Biochemist: Which surface does this 71-residue minibinder cover on its target, a peptidase M26 N-terminal domain-containing protein from Halobiforma lacisalsi?

The target: MIFMATEISTMDDLQAIQGDLSGDYVLTDDLDALDYDWTPIGDQFEGPFTGTFDGNGHTIDGLSLDNGTDGPAALFGLAYGCTIKNVRLHNVWFQGAYAAGLIATGQPDLVGNIEVTGRIEGEYGAGGIIARVEEPSGGGEA

The starting binder: MIRIRISEEGGYVNATVSYDDDPNKPDFSVRLDNSEDADELIEDAAAEFVRLAKLLGLSEDDEIEVEITED

The predicted pose of the binder on its target:
């Protein structure tokens, strides 16, 4: 039985992570995200990213998303129990309720070797790496 | 020792974090364009990286050094 990381070489490959949030992914090329209609990976409807994302030292350049004051703006919208490493996010422009270079809301198991440049504007919270760090308990509303 | 270095220059806020005491090989590097609220962003960045280090189990409070510089 052999498990191999899914190779990402295009922005469409990157976006497709939303279709398998527990997978293992590796970048094999730098990505040009200029004018790409980005949707953060992981959300409250499909769930958090829980897999492994290895940028392999590559750069994603020009990611942008303006969700106004209502939605997350980041590479990952919701990420828990995951590994995200070895990626450069250059020239981002994120604006949203919670905005960050890497993770809008979450609690990863491991994050390392990350570079972020750009502009980040969060209505309720902002961060270079993670805007809001929360534990994965689904809420004690009772 | 976790070393968090935050600086402001020319309308940018720069932050680096090194978890293994090697200031030449930071684990995180952030450079954000912020022309108006740099002081607030600097304080938020320091809190972010302290919280992140503790959450990932990398250090206790007394093992984190924060250095902030302004032009």
């Amino acid at each position: 039985m052999i498990f191999m990381a899914t190779e990402i070489s295009t922005m469409d490959d990157l976006q497709a992570i939303q279709g398998d949030l527990s997978g293992d992914y590796v970048l094999t090329d730098d990505l040009d995200a200029l004018d790409y209609d980005w949707t953060p990976i992981g959300d409250q409807f499909e769930g958090p990213f829980t897999g492994t994302f290895d940028g392999n030292g590559h750069t994603i350049d020009g990611l942008s998303l303006d969700n106004g004051t209502d939605g997350p703006a980041a590479l990952f919208g919701l990420a828990y129990g995951c590994t995200i490493k070895n990626v450069r996010l250059h020239n981002v422009w994120f604006q949203g309720a919670y905005a960050a270079g890497l993770i809008a809301t979450g609690q990863p198991d491991l994050v390392g070797n990350i570079e972020v440049t750009g502009r980040i504007e969060g209505e309720y919270g902002a961060g270079g790496i993670i805007a809001r760090v929360e534990e994965p308990s689904g809420g004690g509303e009772a | 020792m976790i070393r968090i270095r935050i600086s402001e220059e020319g309308g940018y806020v720069n932050a680096t974090v090194s978890y293994d005491d090697d200031p030449n090989k930071p684990d995180f590097s952030v450079r954000l364009d912020n022309s108006e609220d740099a002081d607030e962003l600097i304080e938020d960045a320091a809190a972010e990286f302290v919280r992140l280090a503790k959450l990932l189990g990398l250090s206790e409070d007394d093992e984190i050094e924060v250095e902030i510089t302004e032009d």

Structural biologist: An exposed strand edge and its neighbouring hydrophobic surface. The binder's third strand, including residues 27 to 33, pairs with target N113 to G118, while its helix lies over I129 and reaches Q107. Residues numbered above 71 are always the target's. All structures and effects here come from prediction, with no binding measured.

Biochemist: Would D27H/E48A/L56V bind more weakly or more strongly than the start, our first incumbent?

Structural biologist: Far more weakly, the model predicts, with no reliable placement. D27 pairs with N113 and I114; on the helix, L56 touches D109 and E48 hydrogen-bonds to the backbone of G128, I129 and I130. Alanine cannot make those side-chain bonds, a plausible cause.

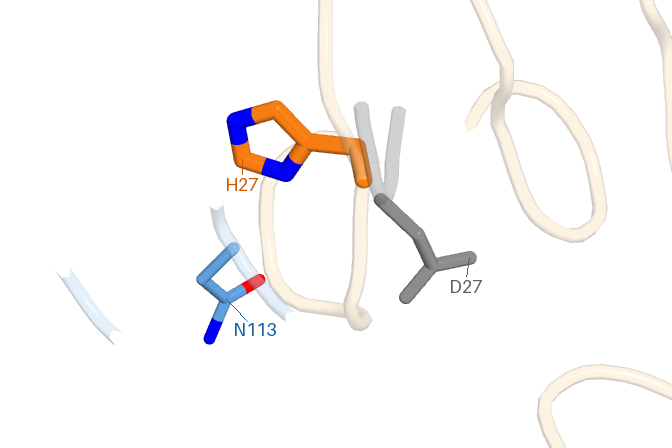
D27H near target N113, with the old side chain gray, the new one orange and target residues blue. The close-ups each come from a single predicted structure, whose polar contacts are dashed; some don't hold up in repeat predictions, and the text doesn't count them.

Biochemist: What does D44N/R51S do to the interaction?

Structural biologist: It is predicted to tighten it, and becomes the incumbent. On the helix, N44 now grazes A126, and S51 gives up arginine's faint contact with V133. E48 and L52 gain contact with I129, and L56 with L110, so the helix may sit better.

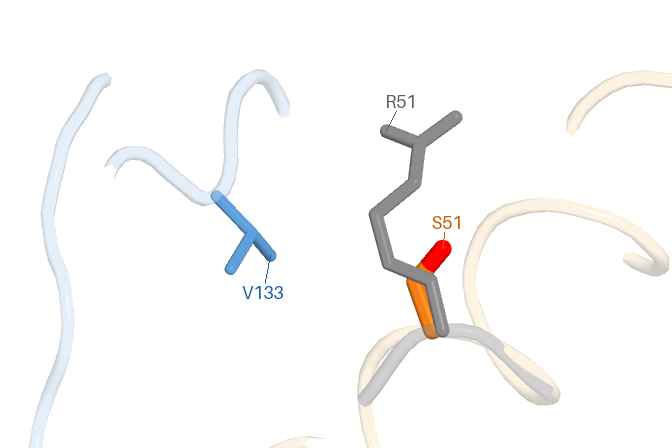
R51S beside target V133.

Biochemist: And the binding consequence of D27N/D39E?

Structural biologist: Reduced predicted binding, so the incumbent stays. N27 keeps the strand pairing and helix position 39 stays off the target, leaving the drop unexplained.

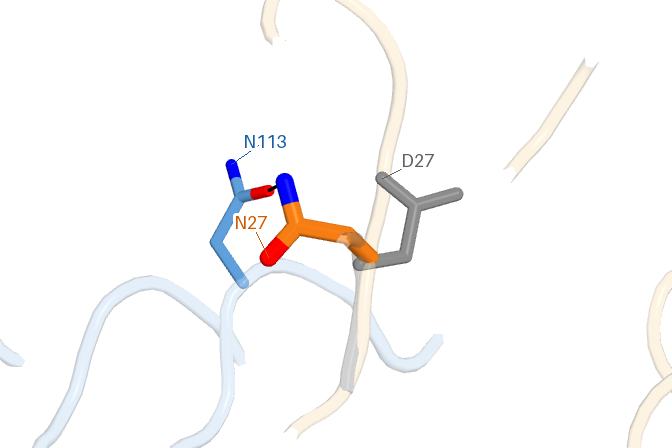
D27N beside target N113.

Biochemist: Is D27T/F28L/E48Y weaker or stronger?

Structural biologist: Much weaker, most likely; the model cannot settle on a complex. Beside the pairing residue D27, F28 lay against V111, G112, I114 and I129. Leucine is smaller, and tyrosine probably cannot reproduce E48's backbone bonds.

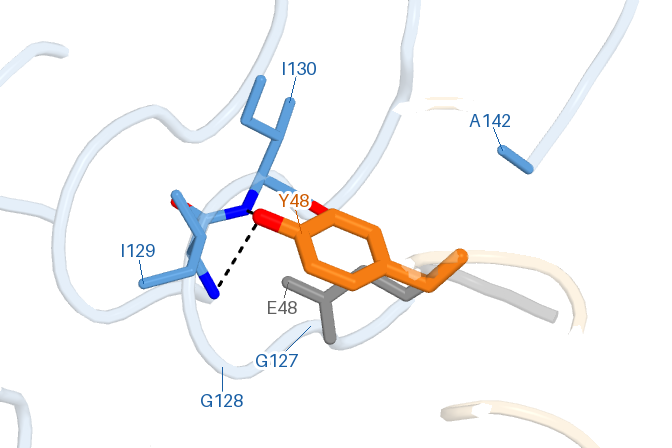
E48Y by target G127 to I130.

Biochemist: How does L32I/N44K/E48R affect the interaction?

Structural biologist: It loosens it greatly in the prediction, leaving the placement uncertain. L32 rested on I120 and N44 skimmed A126. Arginine donates hydrogen bonds where E48 presumably accepts them from backbone NH groups, though nothing isolates that mutation.

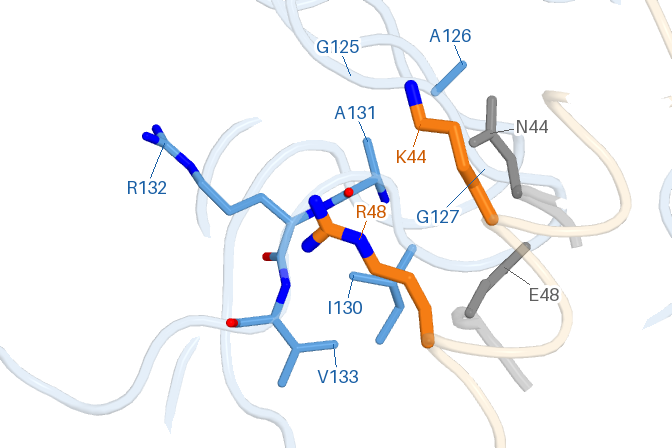
E48R and N44K near target A126, G127 and I130, with the variant laid onto the earlier design's pose.

Biochemist: What follows from F28I/D33E/N34Q/L41M?

Structural biologist: Greatly enhanced predicted binding, and a new incumbent. I28 keeps only I129 of phenylalanine's partners, E33 still pairs with G118, and loop Q34 and helix M41 stay off the target. Binder loop residues join in: Y19 bonds to V111's backbone and S35 meets E121. Isoleucine favors strands, which may help, but the credit belongs to the set.

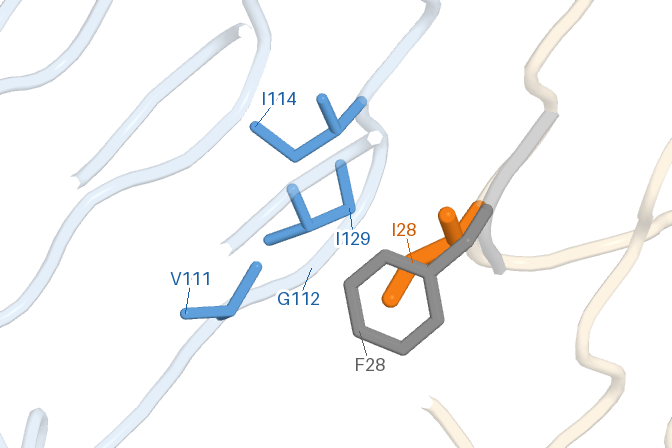
F28I among target V111, G112, I114 and I129.

Biochemist: Weaker or stronger with L32Y/E33L/F49L/L52H?

Structural biologist: Far weaker, by prediction, with no dependable binding mode. L32 covered I120, E33 paired with G118, and helix residues F49 and L52 covered I129. Bringing polar groups to both isoleucines may spoil the hydrophobic fit.

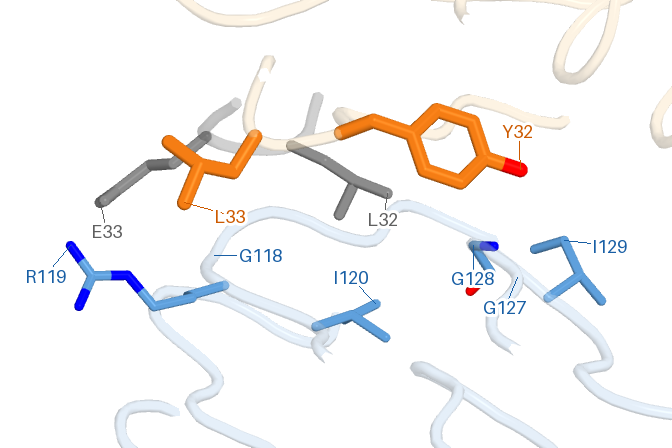
L32Y and E33L near target G118, R119 and I120.

Biochemist: What does Y19L/I28F/S29Y do?

Structural biologist: It loosens the modelled interaction. F28 regains its old partners and Y29 touches E115 while staying paired, but L19 loses the bond to V111, having no hydroxyl. More contact along the strand is evidently no guarantee.

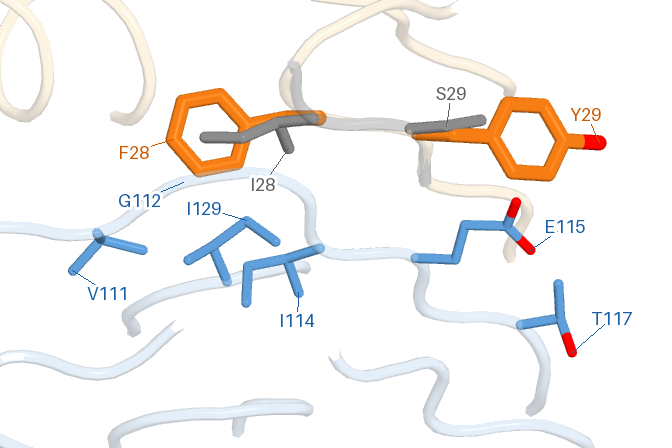
I28F and S29Y near target V111, I114, E115 and I129.

Biochemist: How would you summarise I28P/S29K/S51R/L55I?

Structural biologist: Sharply reduced predicted binding. P28 adds contact with I114, K29 stays paired, and R51 and I55 lean on V133. However, D27 loses its backbone pairing with N113 and I114, and Y19 its bond to V111. Proline probably distorts the strand.

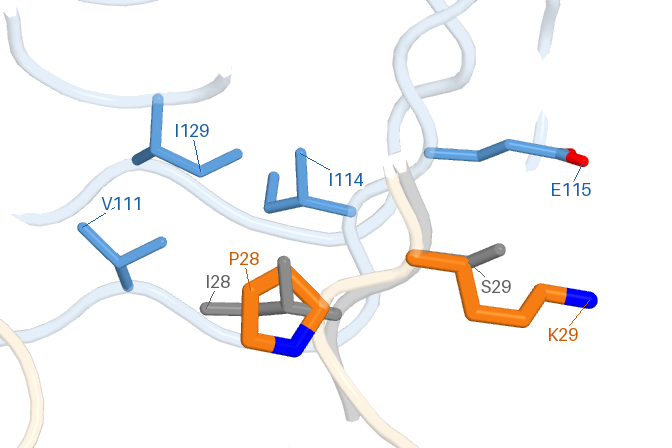
S29K and I28P near target V111, I114, E115 and I129.

Biochemist: Would S29T/E48Q/L55N bind more weakly or more strongly?

Structural biologist: More weakly, the model suggests. T29 stays paired, and N55 adds a hydrogen bond to Q107. Q48 bonds to the backbone of A126 and A131 instead of G128 to I130, suggesting that a neutral amide cannot hold the carboxylate's place.

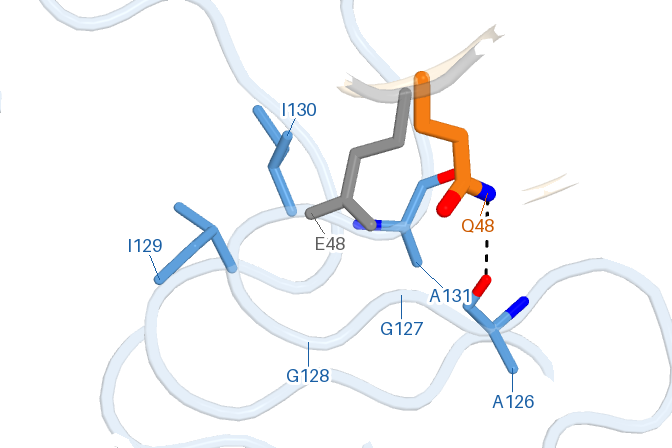
E48Q by target A126 to A131.

Biochemist: What happens to the interaction with Y19A/L32F?

Structural biologist: It is predicted to loosen severely, and the binder has no clear position. Alanine cannot make Y19's bond to V111, and phenylalanine may be too bulky for leucine's spot against I120.

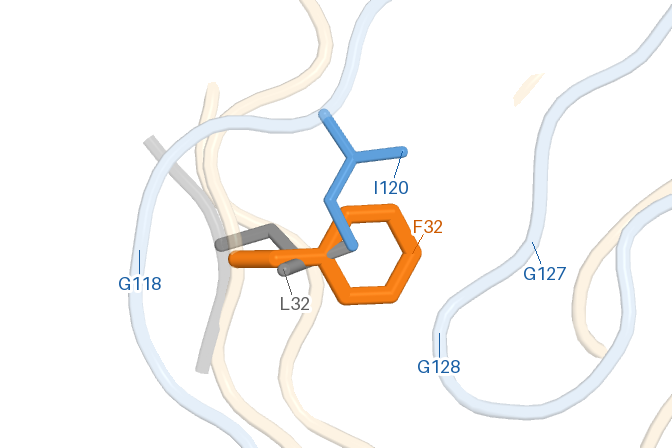
L32F near target G118, I120, G127 and G128.

Biochemist: And the consequence of A46V/A53I/L56M?

Structural biologist: Enhanced computed binding, so this step gives the next incumbent. Flexible M56 touches L110 and V111, where leucine touched P108 and L110. D27 gains contact with G112 and a bond to N113's backbone, while Y19 lets go of V111. V46 and I53 miss the target but might fill out the binder's core.

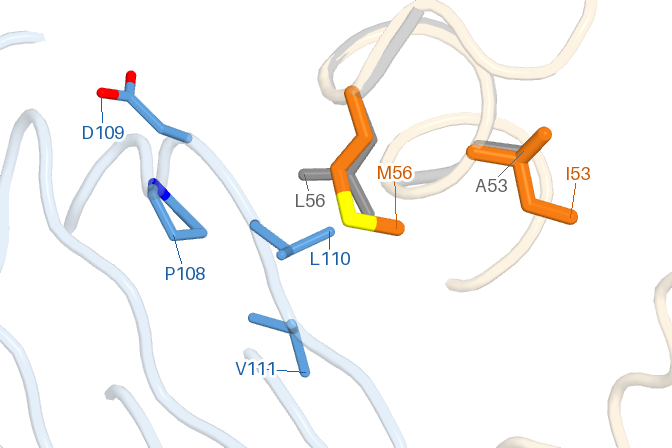
L56M and A53I, with target P108 to V111.

Biochemist: Is E43R/V50R/M56Q weaker or stronger?

Structural biologist: Weaker, most likely. Neither helix arginine reaches the target. Q56 keeps L110 but swaps methionine's contact with V111 for a backbone hydrogen bond, perhaps a poor trade on a hydrophobic patch.

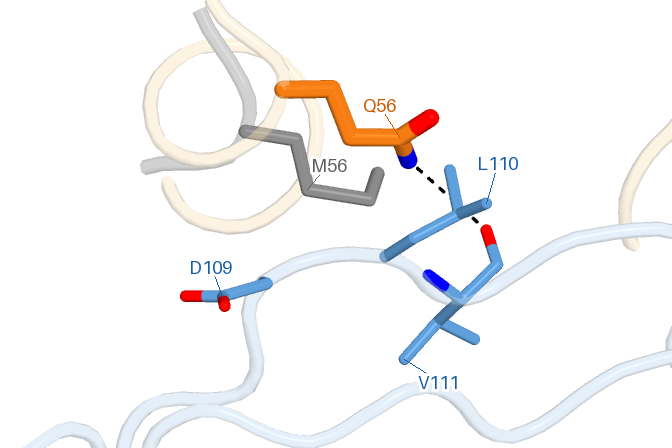
M56Q beside target D109, L110 and V111.

Biochemist: What does R31Y/E33D/E48L do to the interaction?

Structural biologist: It loosens it drastically in the model, which finds no trustworthy arrangement. R31 paired with V116 and G118, and E33 with G118, through backbone atoms the replacements retain. That makes leucine's inability to form E48's bonds the likelier cause.

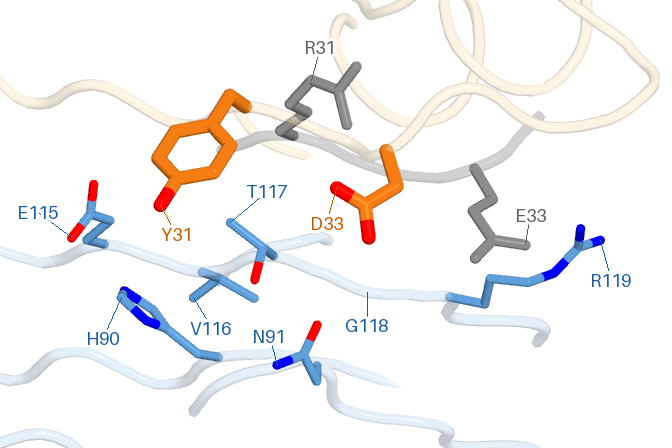
R31Y and E33D near target E115 to R119.

Biochemist: What about V30S/E33K/S35N?

Structural biologist: Reduced predicted binding. K33 adds contact with R119, though the charges are alike, and N35 bonds to I120's backbone. Valine sat against G128 and I129, whereas S30 only brushes V116 and G128, probably leaving a hydrophobic gap.

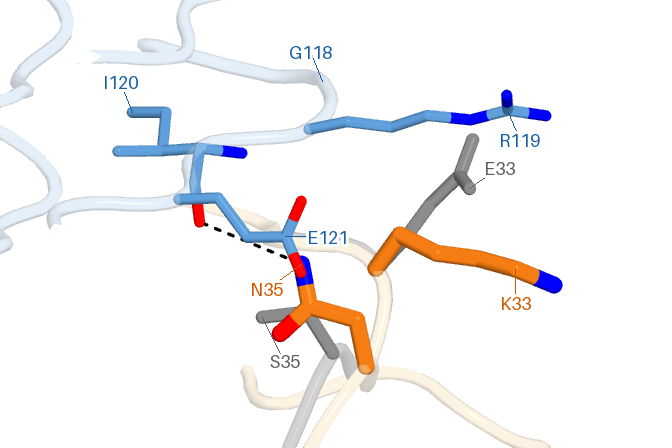
E33K and S35N along target G118 to E121.

Biochemist: Weaker or stronger with D27S/L32K/M56F?

Structural biologist: Much weaker, according to the model, which cannot place it with confidence. Serine may lose D27's extra bond to N113, lysine brings charge to I120, and a rigid ring replaces methionine at L110 and V111. Any could contribute.

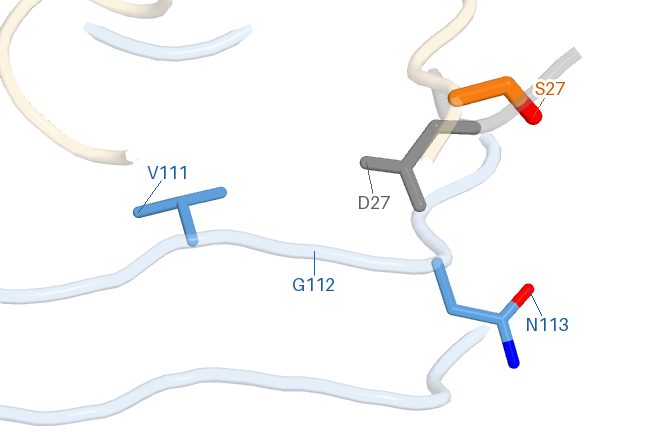
D27S near target V111, G112 and N113, with the variant laid onto the earlier design's pose.

Biochemist: How does F49Y/K54D/L55H change the interaction?

Structural biologist: It tightens the predicted interaction and takes over as incumbent. Y49 keeps I129, and D54 is off the target. H55 trades leucine's P108 contact for V133 and adds a backbone hydrogen bond with Q107, which may secure this end of the helix. L52 reaches P108, and I28 and Y19 engage V111, while D27 loses its extra contacts.

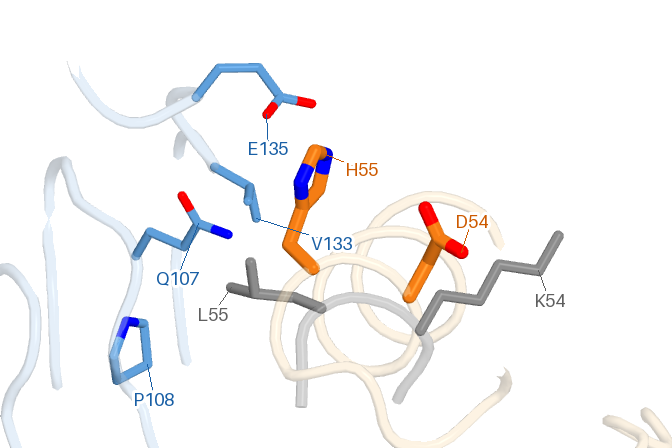
L55H and K54D, with target Q107, P108, V133 and E135.

Biochemist: What is the consequence of D27N/I42V/E48D?

Structural biologist: Greatly reduced predicted binding. N27 stays paired and helix position 42 stays off the target. D48 only skims the surface, without glutamate's bonds to G128, I129 and I130, and L52 loses I129. Aspartate has the charge but apparently lacks the reach.

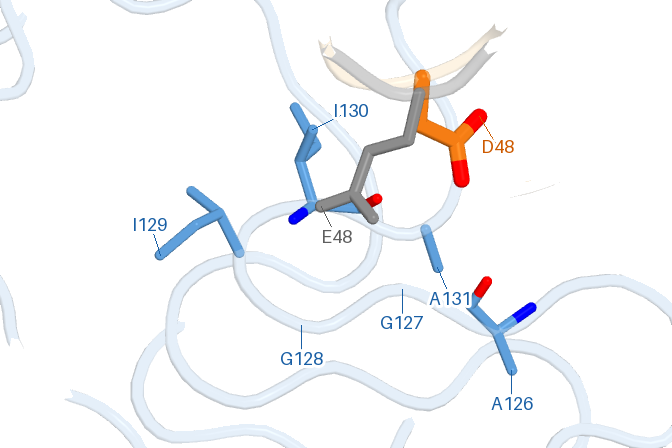
E48D by target A126 to A131.

Biochemist: Would T16S/E48D/S59A bind more weakly or more strongly?

Structural biologist: Far more weakly, the model predicts. Neither position 16, on the second strand, nor 59, in a loop, touches the target. D48 again loses the backbone bonds, so the shortened side chain is the likely cause in both steps.

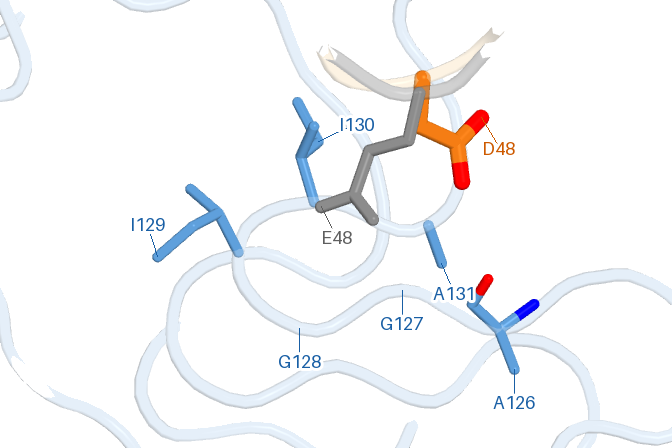
E48D beside target G127, G128, I129 and I130.

Biochemist: Which design is best overall?

Structural biologist: The one accumulating D44N/R51S, F28I/D33E/N34Q/L41M, A46V/A53I/L56M and F49Y/K54D/L55H. Its interface is confidently modelled, and its predicted binding is far better than the start's.

Its sequence: MIRIRISEEGGYVNATVSYDDDPNKPDISVRLEQSEDADEMIENAVAEYVSLIDHMGLSEDDEIEVEITED

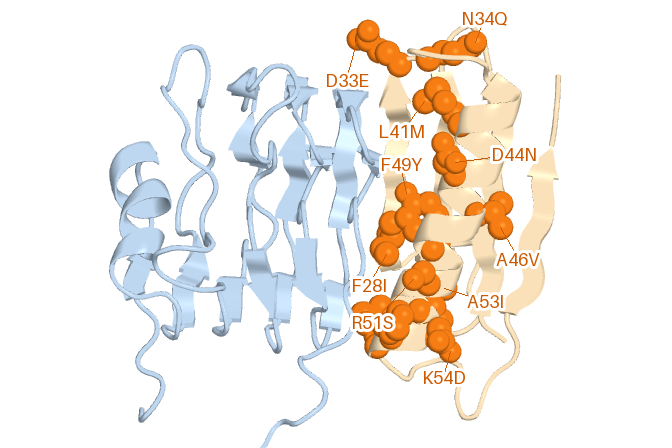
The final complex, with the target pale blue, the binder pale orange and side chains differing from the start as orange spheres.

Biochemist: So what does this target want from a binder?

Structural biologist: The predictions favor a regular strand whose positions 27, 29, 31 and 33 pair with N113, I114, V116 and G118, with aliphatic I28, V30 and L32 covering V111, I129 and I120. On the helix they favor glutamate at 48, bonding to the backbone of G128 to I130; every variant replacing it fares worse. Around it, they favor an aromatic at 49 and leucine at 52 over I129, histidine at 55 by Q107, and methionine at 56 on L110 and V111, with loop Y19 bonding to V111.

They disfavor proline in the strand, bulk or charge at 32, and polar replacements at 30, 52 or 56. Since mutations come in groups, these preferences are inferences, with glutamate at 48 the best supported.